Minibinder against a mannose-6-phosphate isomerase-like protein (cupin superfamily) from Bacteroidota

Target sequence: MKQENAYWVLGHKVEPHQPSGDYDMVVGETPKGVPGPPPHHHDKYNEVFFVLEGQMDFMVNGKVQRLKAGESIDITPGTVHTFSNSGDKACRWLNLHSPKGFLSFFEAFGVPQNEEGAVERSAKPEVIRAVIEKCSHYDMHLAPQPASST

Starting binder: MSVEEEFIEILEEIYEIIKSSPELDEKMLKIIRELIDEVSRSDWFDENKEALKLAFKIRVRLFYLIAAGGKVDKNDPNLQEILKKIEEILS

Computed backbone of the complex, before any changes:
Amino acid sequence: MKQENAYWVLGHKVEPHQPSGDYDMVVGETPKGVPGPPPHHHDKYNEVFFVLEGQMDFMVNGKVQRLKAGESIDITPGTVHTFSNSGDKACRWLNLHSPKGFLSFFEAFGVPQNEEGAVERSAKPEVIRAVIEKCSHYDMHLAPQPASST
Amino acid sequence: MSVEEEFIEILEEIYEIIKSSPELDEKMLKIIRELIDEVSRSDWFDENKEALKLAFKIRVRLFYLIAAGGKVDKNDPNLQEILKKIEEILS
């Protein structure tokens, strides 16, 4: 199956593949120093990351582990998670979400790679704010923030 | 100098930047992020999970502070949590 389009989503390059089964599959690339989304969980999605190249730090239910090429992590519904690339090079990864549907998040907030300034545009403050405000529509539920100390 | 010693020195530097500034702007927040990113690359963190967890939490909170785009009062809850975590390590 050949994928013709890629998106930049919040500073990550995402290349969707269109498998016929009940899951969405993407191959991603996270430049050095780029973190994932805020800590969050999904109510319905099972999720897998498989690191293809480089390394990635994953936080899963408050525990952090570093994955390197050839390693994977399984994330079940309700499990709070996020990730961050603190390595000195890009991390390439395979990601699965099951059941099928999470691709719509990448499509909603992605900037097609062939658009001018796609990388920068994908991570503008207004885009990040829009993701934070709307991500629950995509079964992406943010963990609570610390209380304000006014 | 060991990676552990370097990590402690970087935490002290981050602490002083935050404590000495009534407001932090995007440039200062990015400097703090670069400091923690630099030390976090070491394999030492594979065996030092509490330090890895702290470094990870600092990076995630800095992401959201930088995404806010404006000046951040040092009393901001995300920034205060970073300070508290650093104080726990340095004490």

Every structure and binding effect described here is a computational prediction, not a measurement.

Mutant 1. The edits are R41P in helix 2, S42I in the following loop, and R59K and F63I in helix 4. The starting binder, the first parent, has no reliable placement on the target, so its contacts are unknown. Applied together, the edits are predicted to disfavor binding. The mutant cannot be placed reliably either, leaving no structural explanation, and is dropped.

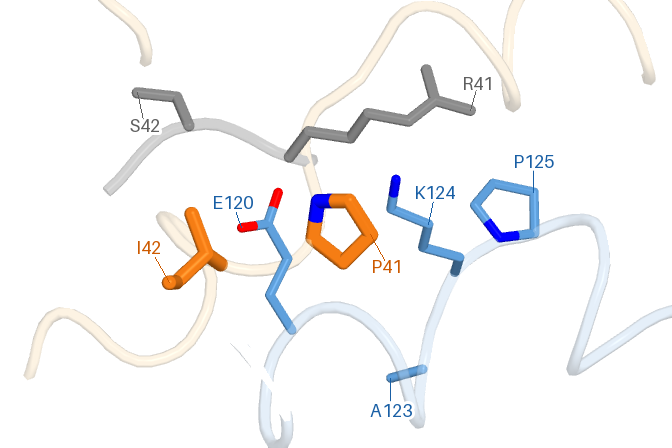
R41P and S42I near target E120, A123, K124 and P125, with the old binder overlaid on the new pose, old side chains gray, new ones orange and target residues blue. Only one of the repeated predictions is pictured each time, with dashes for its possible hydrogen bonds; only those that persist from model to model count as bonds in the text.

Mutant 2. F56M in helix 4 and A68G in the loop after it are made in the same unplaced parent. The modelled interface binds better, and this mutant becomes the parent. A definite pose appears, with M56 lying across target strand residues D57, F58, M59, V64, T82 and F83, and G68 grazing target R129. Flexible methionine may fit this surface better than a rigid ring, though the glycine could also contribute.

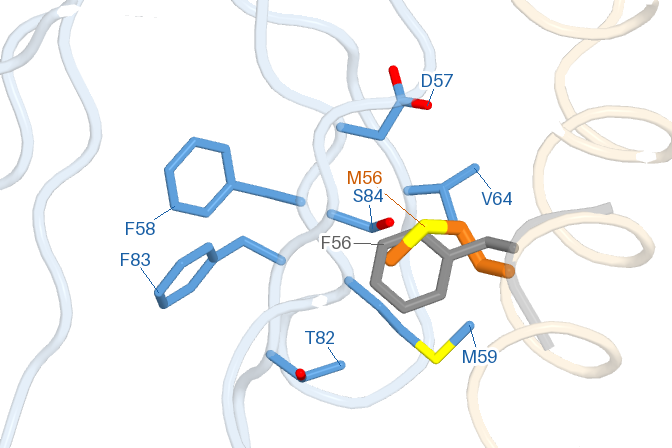
F56M beside target D57, F58, M59, V64, T82 and F83.

Mutant 3. F45D changes a helix 3 residue that brushes target R66. A67Q changes a loop residue that rests on target I128 and makes a backbone hydrogen bond to target R129. This binder should bind much less avidly than the parent, which stays. No dependable pose remains. Aspartate may remove hydrophobic support within the binder, or glutamine may crowd the target helix.

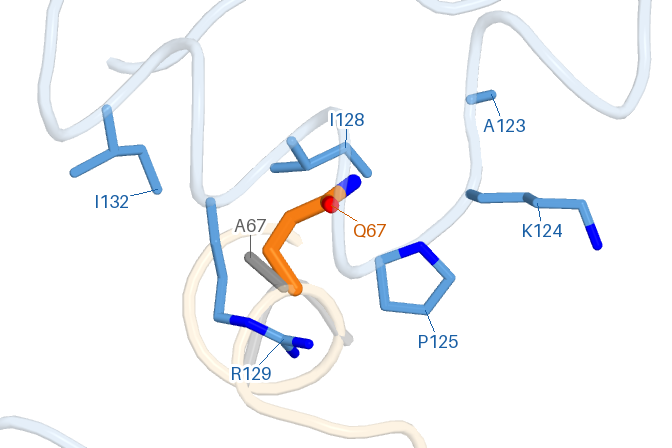
A67Q, overlaid on the parent's pose, near target P125, I128 and R129.

Mutant 4. The edits are R33Y, K53E, Y64R and A67M. In helix 2, R33 hydrogen-bonds to the backbone of target G33, while K53, Y64 and A67 lie against target V64, P38 and I128, respectively. Once the edits are made, the predicted interaction is undermined, and they are discarded. The pose shifts: Y33 only skims the target, E53 stays on V64, R64 meets target Q145, and M67 covers P38 and I128. The hydrogen bonds from positions 33 and 67 are gone, which may contribute.

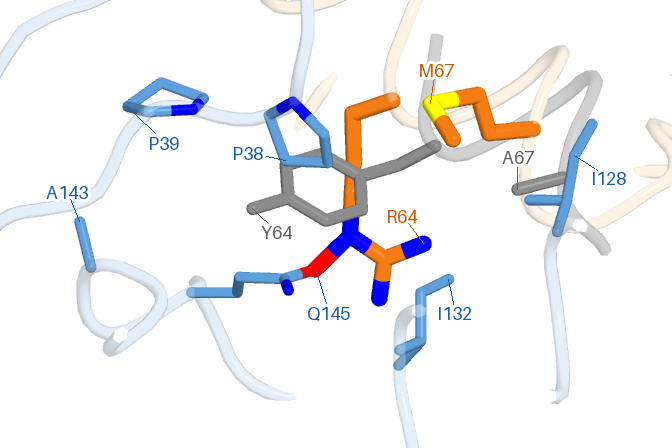
Y64R and A67M near target P38, I128 and Q145.

Mutant 5. E26M alters a helix 2 residue with no stable target contact, and L52N alters a helix 4 leucine that sits on target V64. The mutant behaves as a compromised binder in the prediction and is not kept. Its placement becomes uncertain. Asparagine is polar and a poor helix former, so it plausibly suits this hydrophobic contact less well.

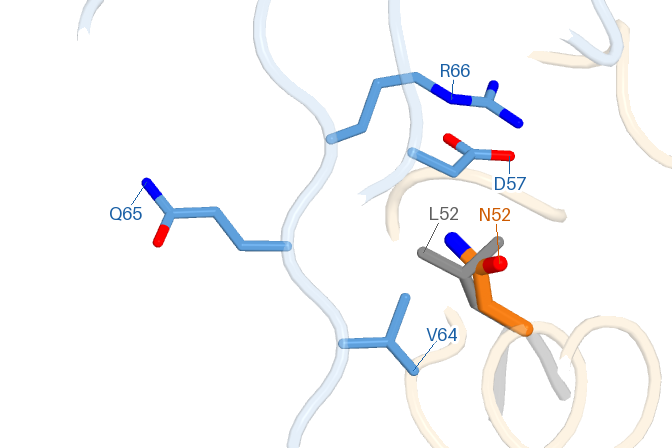
L52N near target D57, V64, Q65 and R66.

Mutant 6. L52M replaces the same leucine on target V64, and G68A restores the starting alanine where glycine grazes target R129. If both are introduced, binding is expected to weaken, so the parent stands. M52 touches target V64 and R66, but A68 has no lasting contact, and binder S42 loses its backbone hydrogen bond to R66. The loop may prefer glycine's freedom, although the edits are not separated.

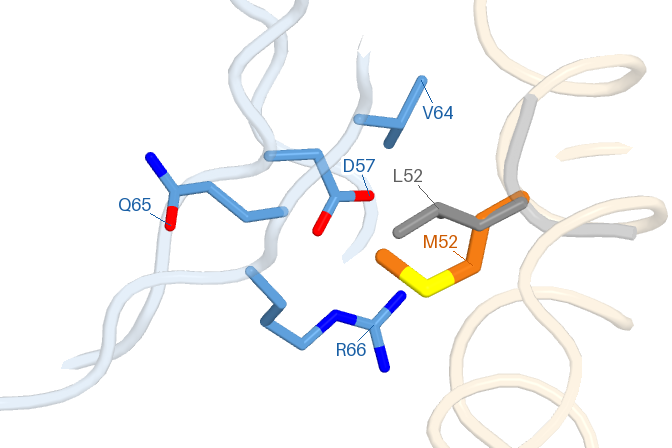
L52M beside target V64 and R66.

Mutant 7. E9K and E13K sit in helix 1, clear of the target. D46E lengthens a helix 3 acid that forms a salt bridge with target K68, and R61S shortens a helix 4 residue that brushes target P146. Applied to the parent, the edits favor binding in the model, and all four are carried forward. E46 keeps the salt bridge and also lies against target R66, S61 still brushes P146, and neither lysine makes steady contact. Glutamate's reach is a plausible reason, but the altered surface charge could also matter.

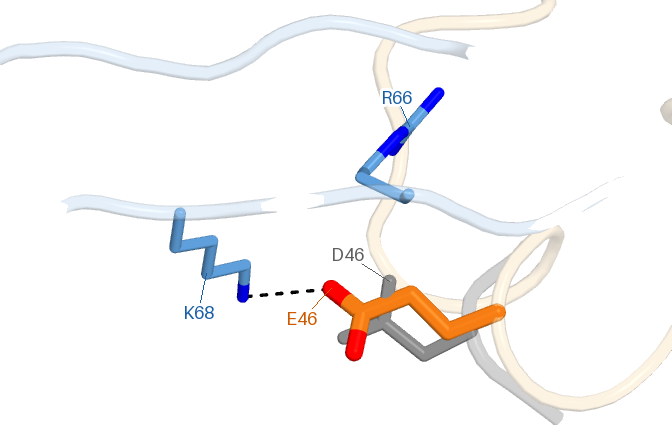
D46E beside target R66 and K68.

Mutant 8. V3I changes a helix 1 residue away from the interface, and L52M changes the leucine that now contacts target D57 and V64. The interface is predicted to bind about as well as before, and the parent is retained. I3 stays off the target. M52 adds target Q65, while binder R41 and S42 lose their backbone hydrogen bonds to target R66. Gain and loss may roughly cancel.

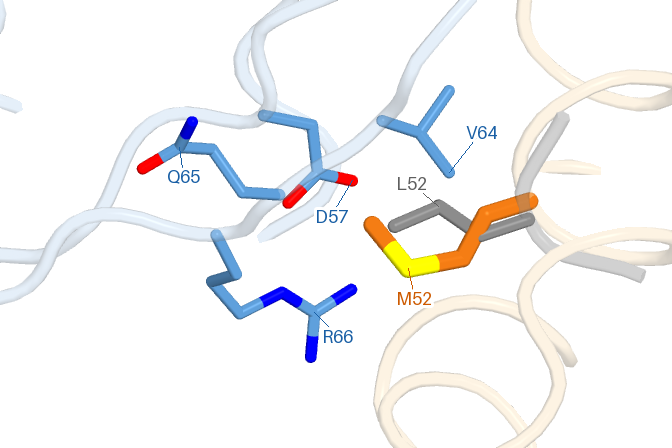
L52M beside target D57, V64, Q65 and R66.

Mutant 9. R59M replaces an arginine that leans on target S84, and P77G replaces a helix 5 proline that just reaches target A147. This binder should bind far less avidly than the parent and is set aside. It has no trustworthy pose. Methionine removes a positive charge near the target's acidic D57, and glycine may loosen helix 5. Either could be responsible.

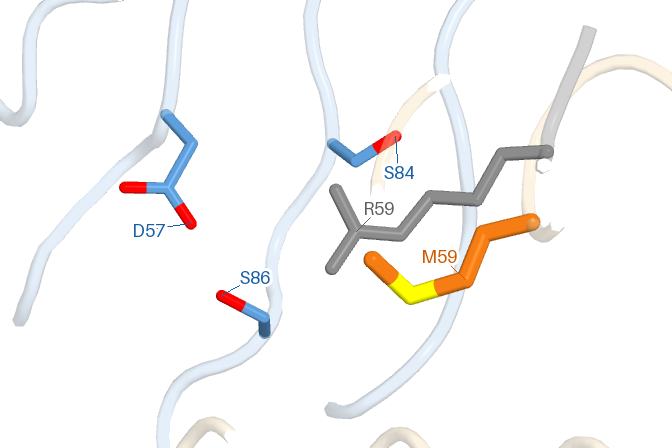
R59M near target D57, S84 and S86.

Mutant 10. K53Y and M56P both fall in helix 4. K53 hydrogen-bonds to the backbone of target G62 and lies along target V64, while M56 covers target D57, F58, M59, T82 and F83. With these edits made, the computed interaction is severely undermined, and the parent remains. The binder can no longer be placed with confidence. Proline lacks a backbone NH and probably distorts the helix at its broadest contact, and tyrosine may not replace lysine's hydrogen bond.

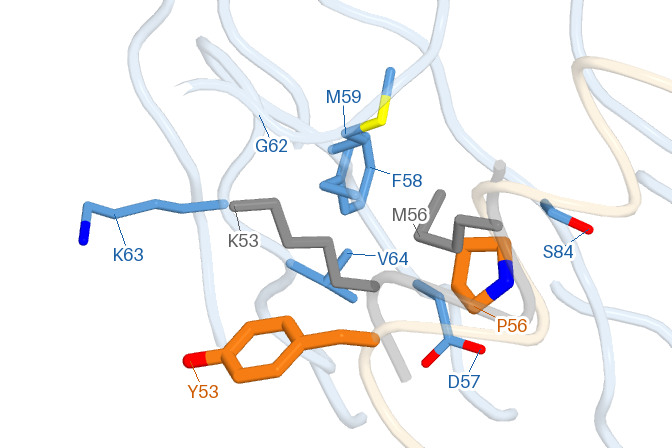
M56P and K53Y near target D57, F58, M59, G62 and V64.

Mutant 11. F45Y and P77A change two peripheral residues that lightly touch target R66 and A147, respectively. The mutant behaves as a badly compromised binder in the model and is dropped. Y45 leaves the target, and A77 grazes target P146. Binder F63 trades target I132 for P35, and binder L52 loses target D57. These modest changes hardly explain so large a drop, so the original residues may matter to the binder's own shape.

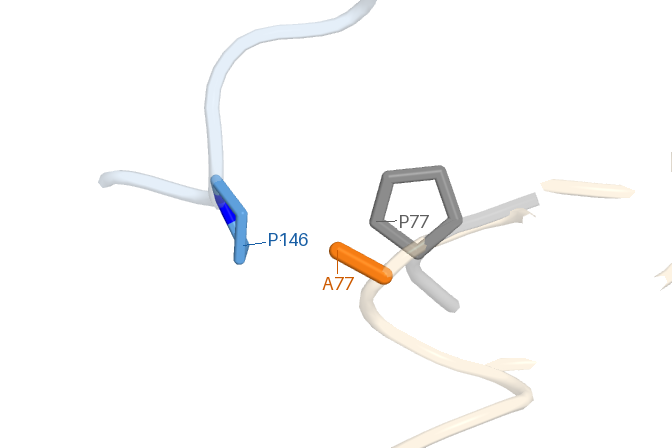
P77A near target P146, with the old binder overlaid on the new pose.

Mutant 12. The edits are I32L, M56F, K57L and S61R. I32 in helix 2 is off the interface, M56 covers the target strand patch, and K57 and S61 skim target M59 and P146. If all four are introduced, binding is expected to weaken greatly, and none is kept. F56 still contacts much of the patch but misses target F58, R61 presses on P146, and neither leucine engages the target. Binder R41, K49 and L52 each lose a contact. The ring may seat the helix less well, consistent with mutant 2, but it is not tested alone.

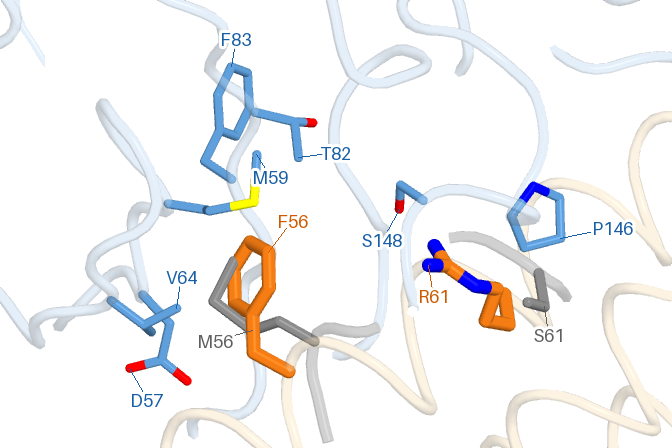
M56F and S61R near target D57, M59, V64, T82, F83 and P146.

Mutant 13. E26K reverses a charge that just reaches target P125, and F45Y adds a hydroxyl to the ring brushing target R66. Applied to the parent, the pair is predicted to disfavor binding and is discarded. Neither new residue holds a target contact. Binder E46 gains a salt bridge with R66, but binder R41 loses its hydrogen bonds to R66 and target S86. As in mutant 11, the more polar ring may disturb local packing.

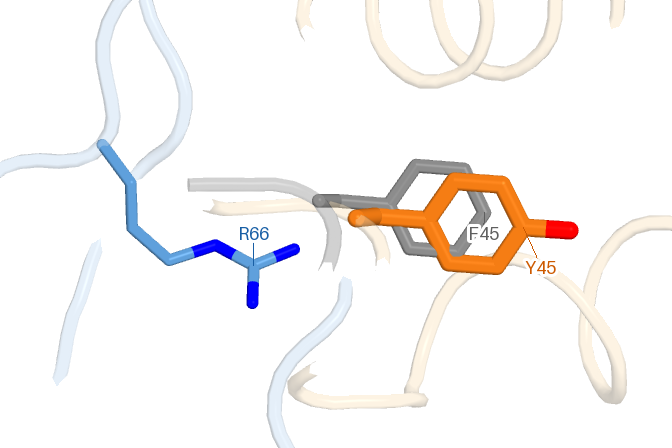
F45Y near target R66.

Mutant 14. R33K and R59Y replace arginines that rest on target P35 and S84, respectively. The modelled interface binds much worse, and the parent is unchanged. K33 disengages, while Y59 hydrogen-bonds to the backbone of target G33 and touches P35. The pose shifts, and binder S40 and R41 lose their backbone hydrogen bonds to target R66. The new contacts apparently do not make up for pulling away from that strand.

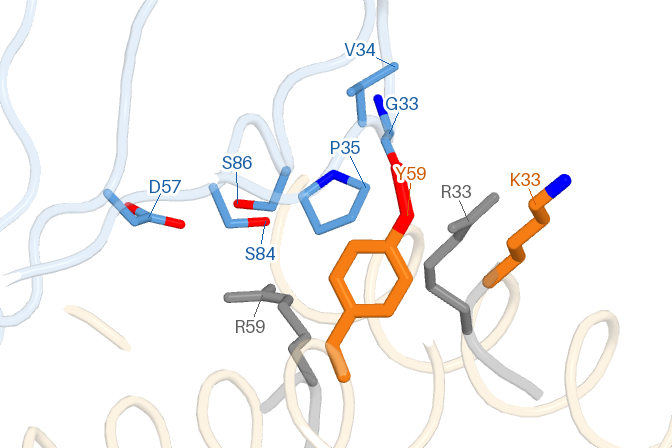
R59Y and R33K near target G33, P35, D57 and S84.

Mutant 15. I17K changes a helix 1 residue with no steady target contact. F63Y changes a helix 4 ring nestled against target P38, I128 and I132. This binder should bind more avidly than the parent, and it takes over that role. K17 stays clear, while Y63 sits on target P35. Binder Y64 gains a hydrogen bond to the backbone of target G36 and contacts with target P37 and I128, though binder A67 lets go of the target helix and binder V60 of target P39. Rings stack well on prolines, which may explain the gain, but I17K could share the credit.

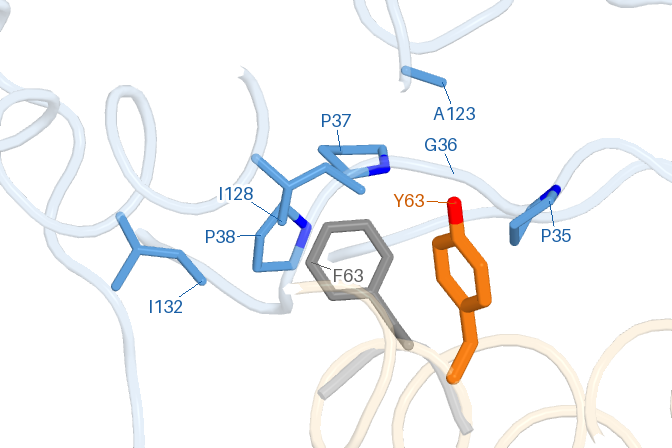
F63Y near target P35, G36, P37, P38 and I128.

Mutant 16. K27E reverses a helix 2 charge outside the interface, and L52M again replaces the leucine on target D57 and V64. Once both are made, the predicted interaction is strongly undermined, and the parent stays. E27 makes no stable contact, while M52 keeps leucine's partners and adds target Q65 and R66. The contacts do not explain the loss. L52M appears in the neutral mutant 8, so the charge reversal or the changed parent may be involved.

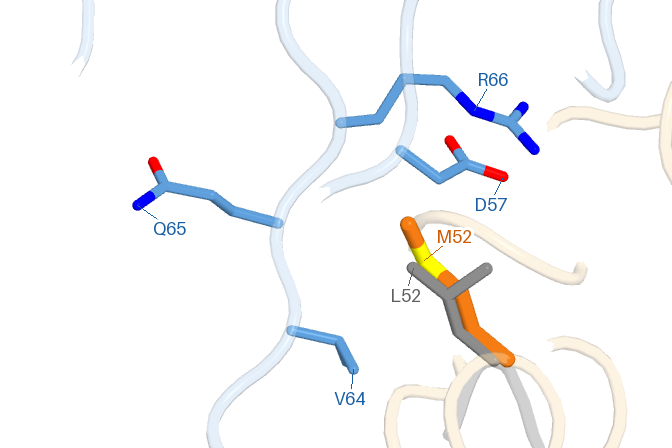
L52M beside target D57, V64, Q65 and R66.

The best design overall is mutant 15, which carries E9K, E13K, I17K, D46E, F56M, R61S, F63Y and A68G. It has a confidently modelled interface and is predicted to bind far better than the start.

Final binder: MSVEEEFIKILEKIYEKIKSSPELDEKMLKIIRELIDEVSRSDWFEENKEALKLAMKIRVSLYYLIAGGGKVDKNDPNLQEILKKIEEILS

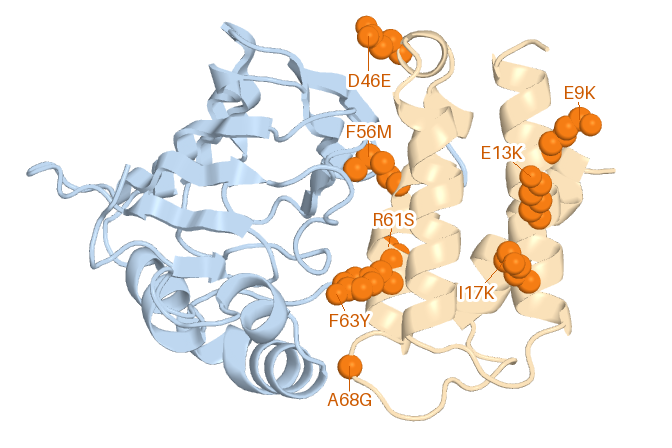
The whole final complex, with the target pale blue, the binder pale orange and side chains that differ from the start as orange spheres.

Against this target, the predictions favor a helix laid across the exposed strands. A flexible hydrophobic methionine at binder position 56 covers target D57, F58, M59, V64 and F83, flanked by binder L52 on V64 and binder V60 on target T82. Long basic side chains serve alongside: binder K53 hydrogen-bonds to the target G62 backbone, and binder R59 forms a salt bridge with target D57 and a hydrogen bond to target S84.

At one end, the favored arrangement has the backbone of binder residues 40 to 42 hydrogen-bonding to target R66, with the binder acids D43 and E46 pairing with target K68. At the other, binder tyrosines 63 and 64 meet the target's proline-rich loop from P35 to P38, and a glycine at binder position 68 makes a backbone hydrogen bond to target R129.

The predictions argue against proline or phenylalanine at binder position 56, asparagine at 52, larger residues at 67, and replacing binder F45, R59 or P77. Methionine at 52 adds contacts without any predicted gain. Because every mutant combines edits, each of these preferences is an inference.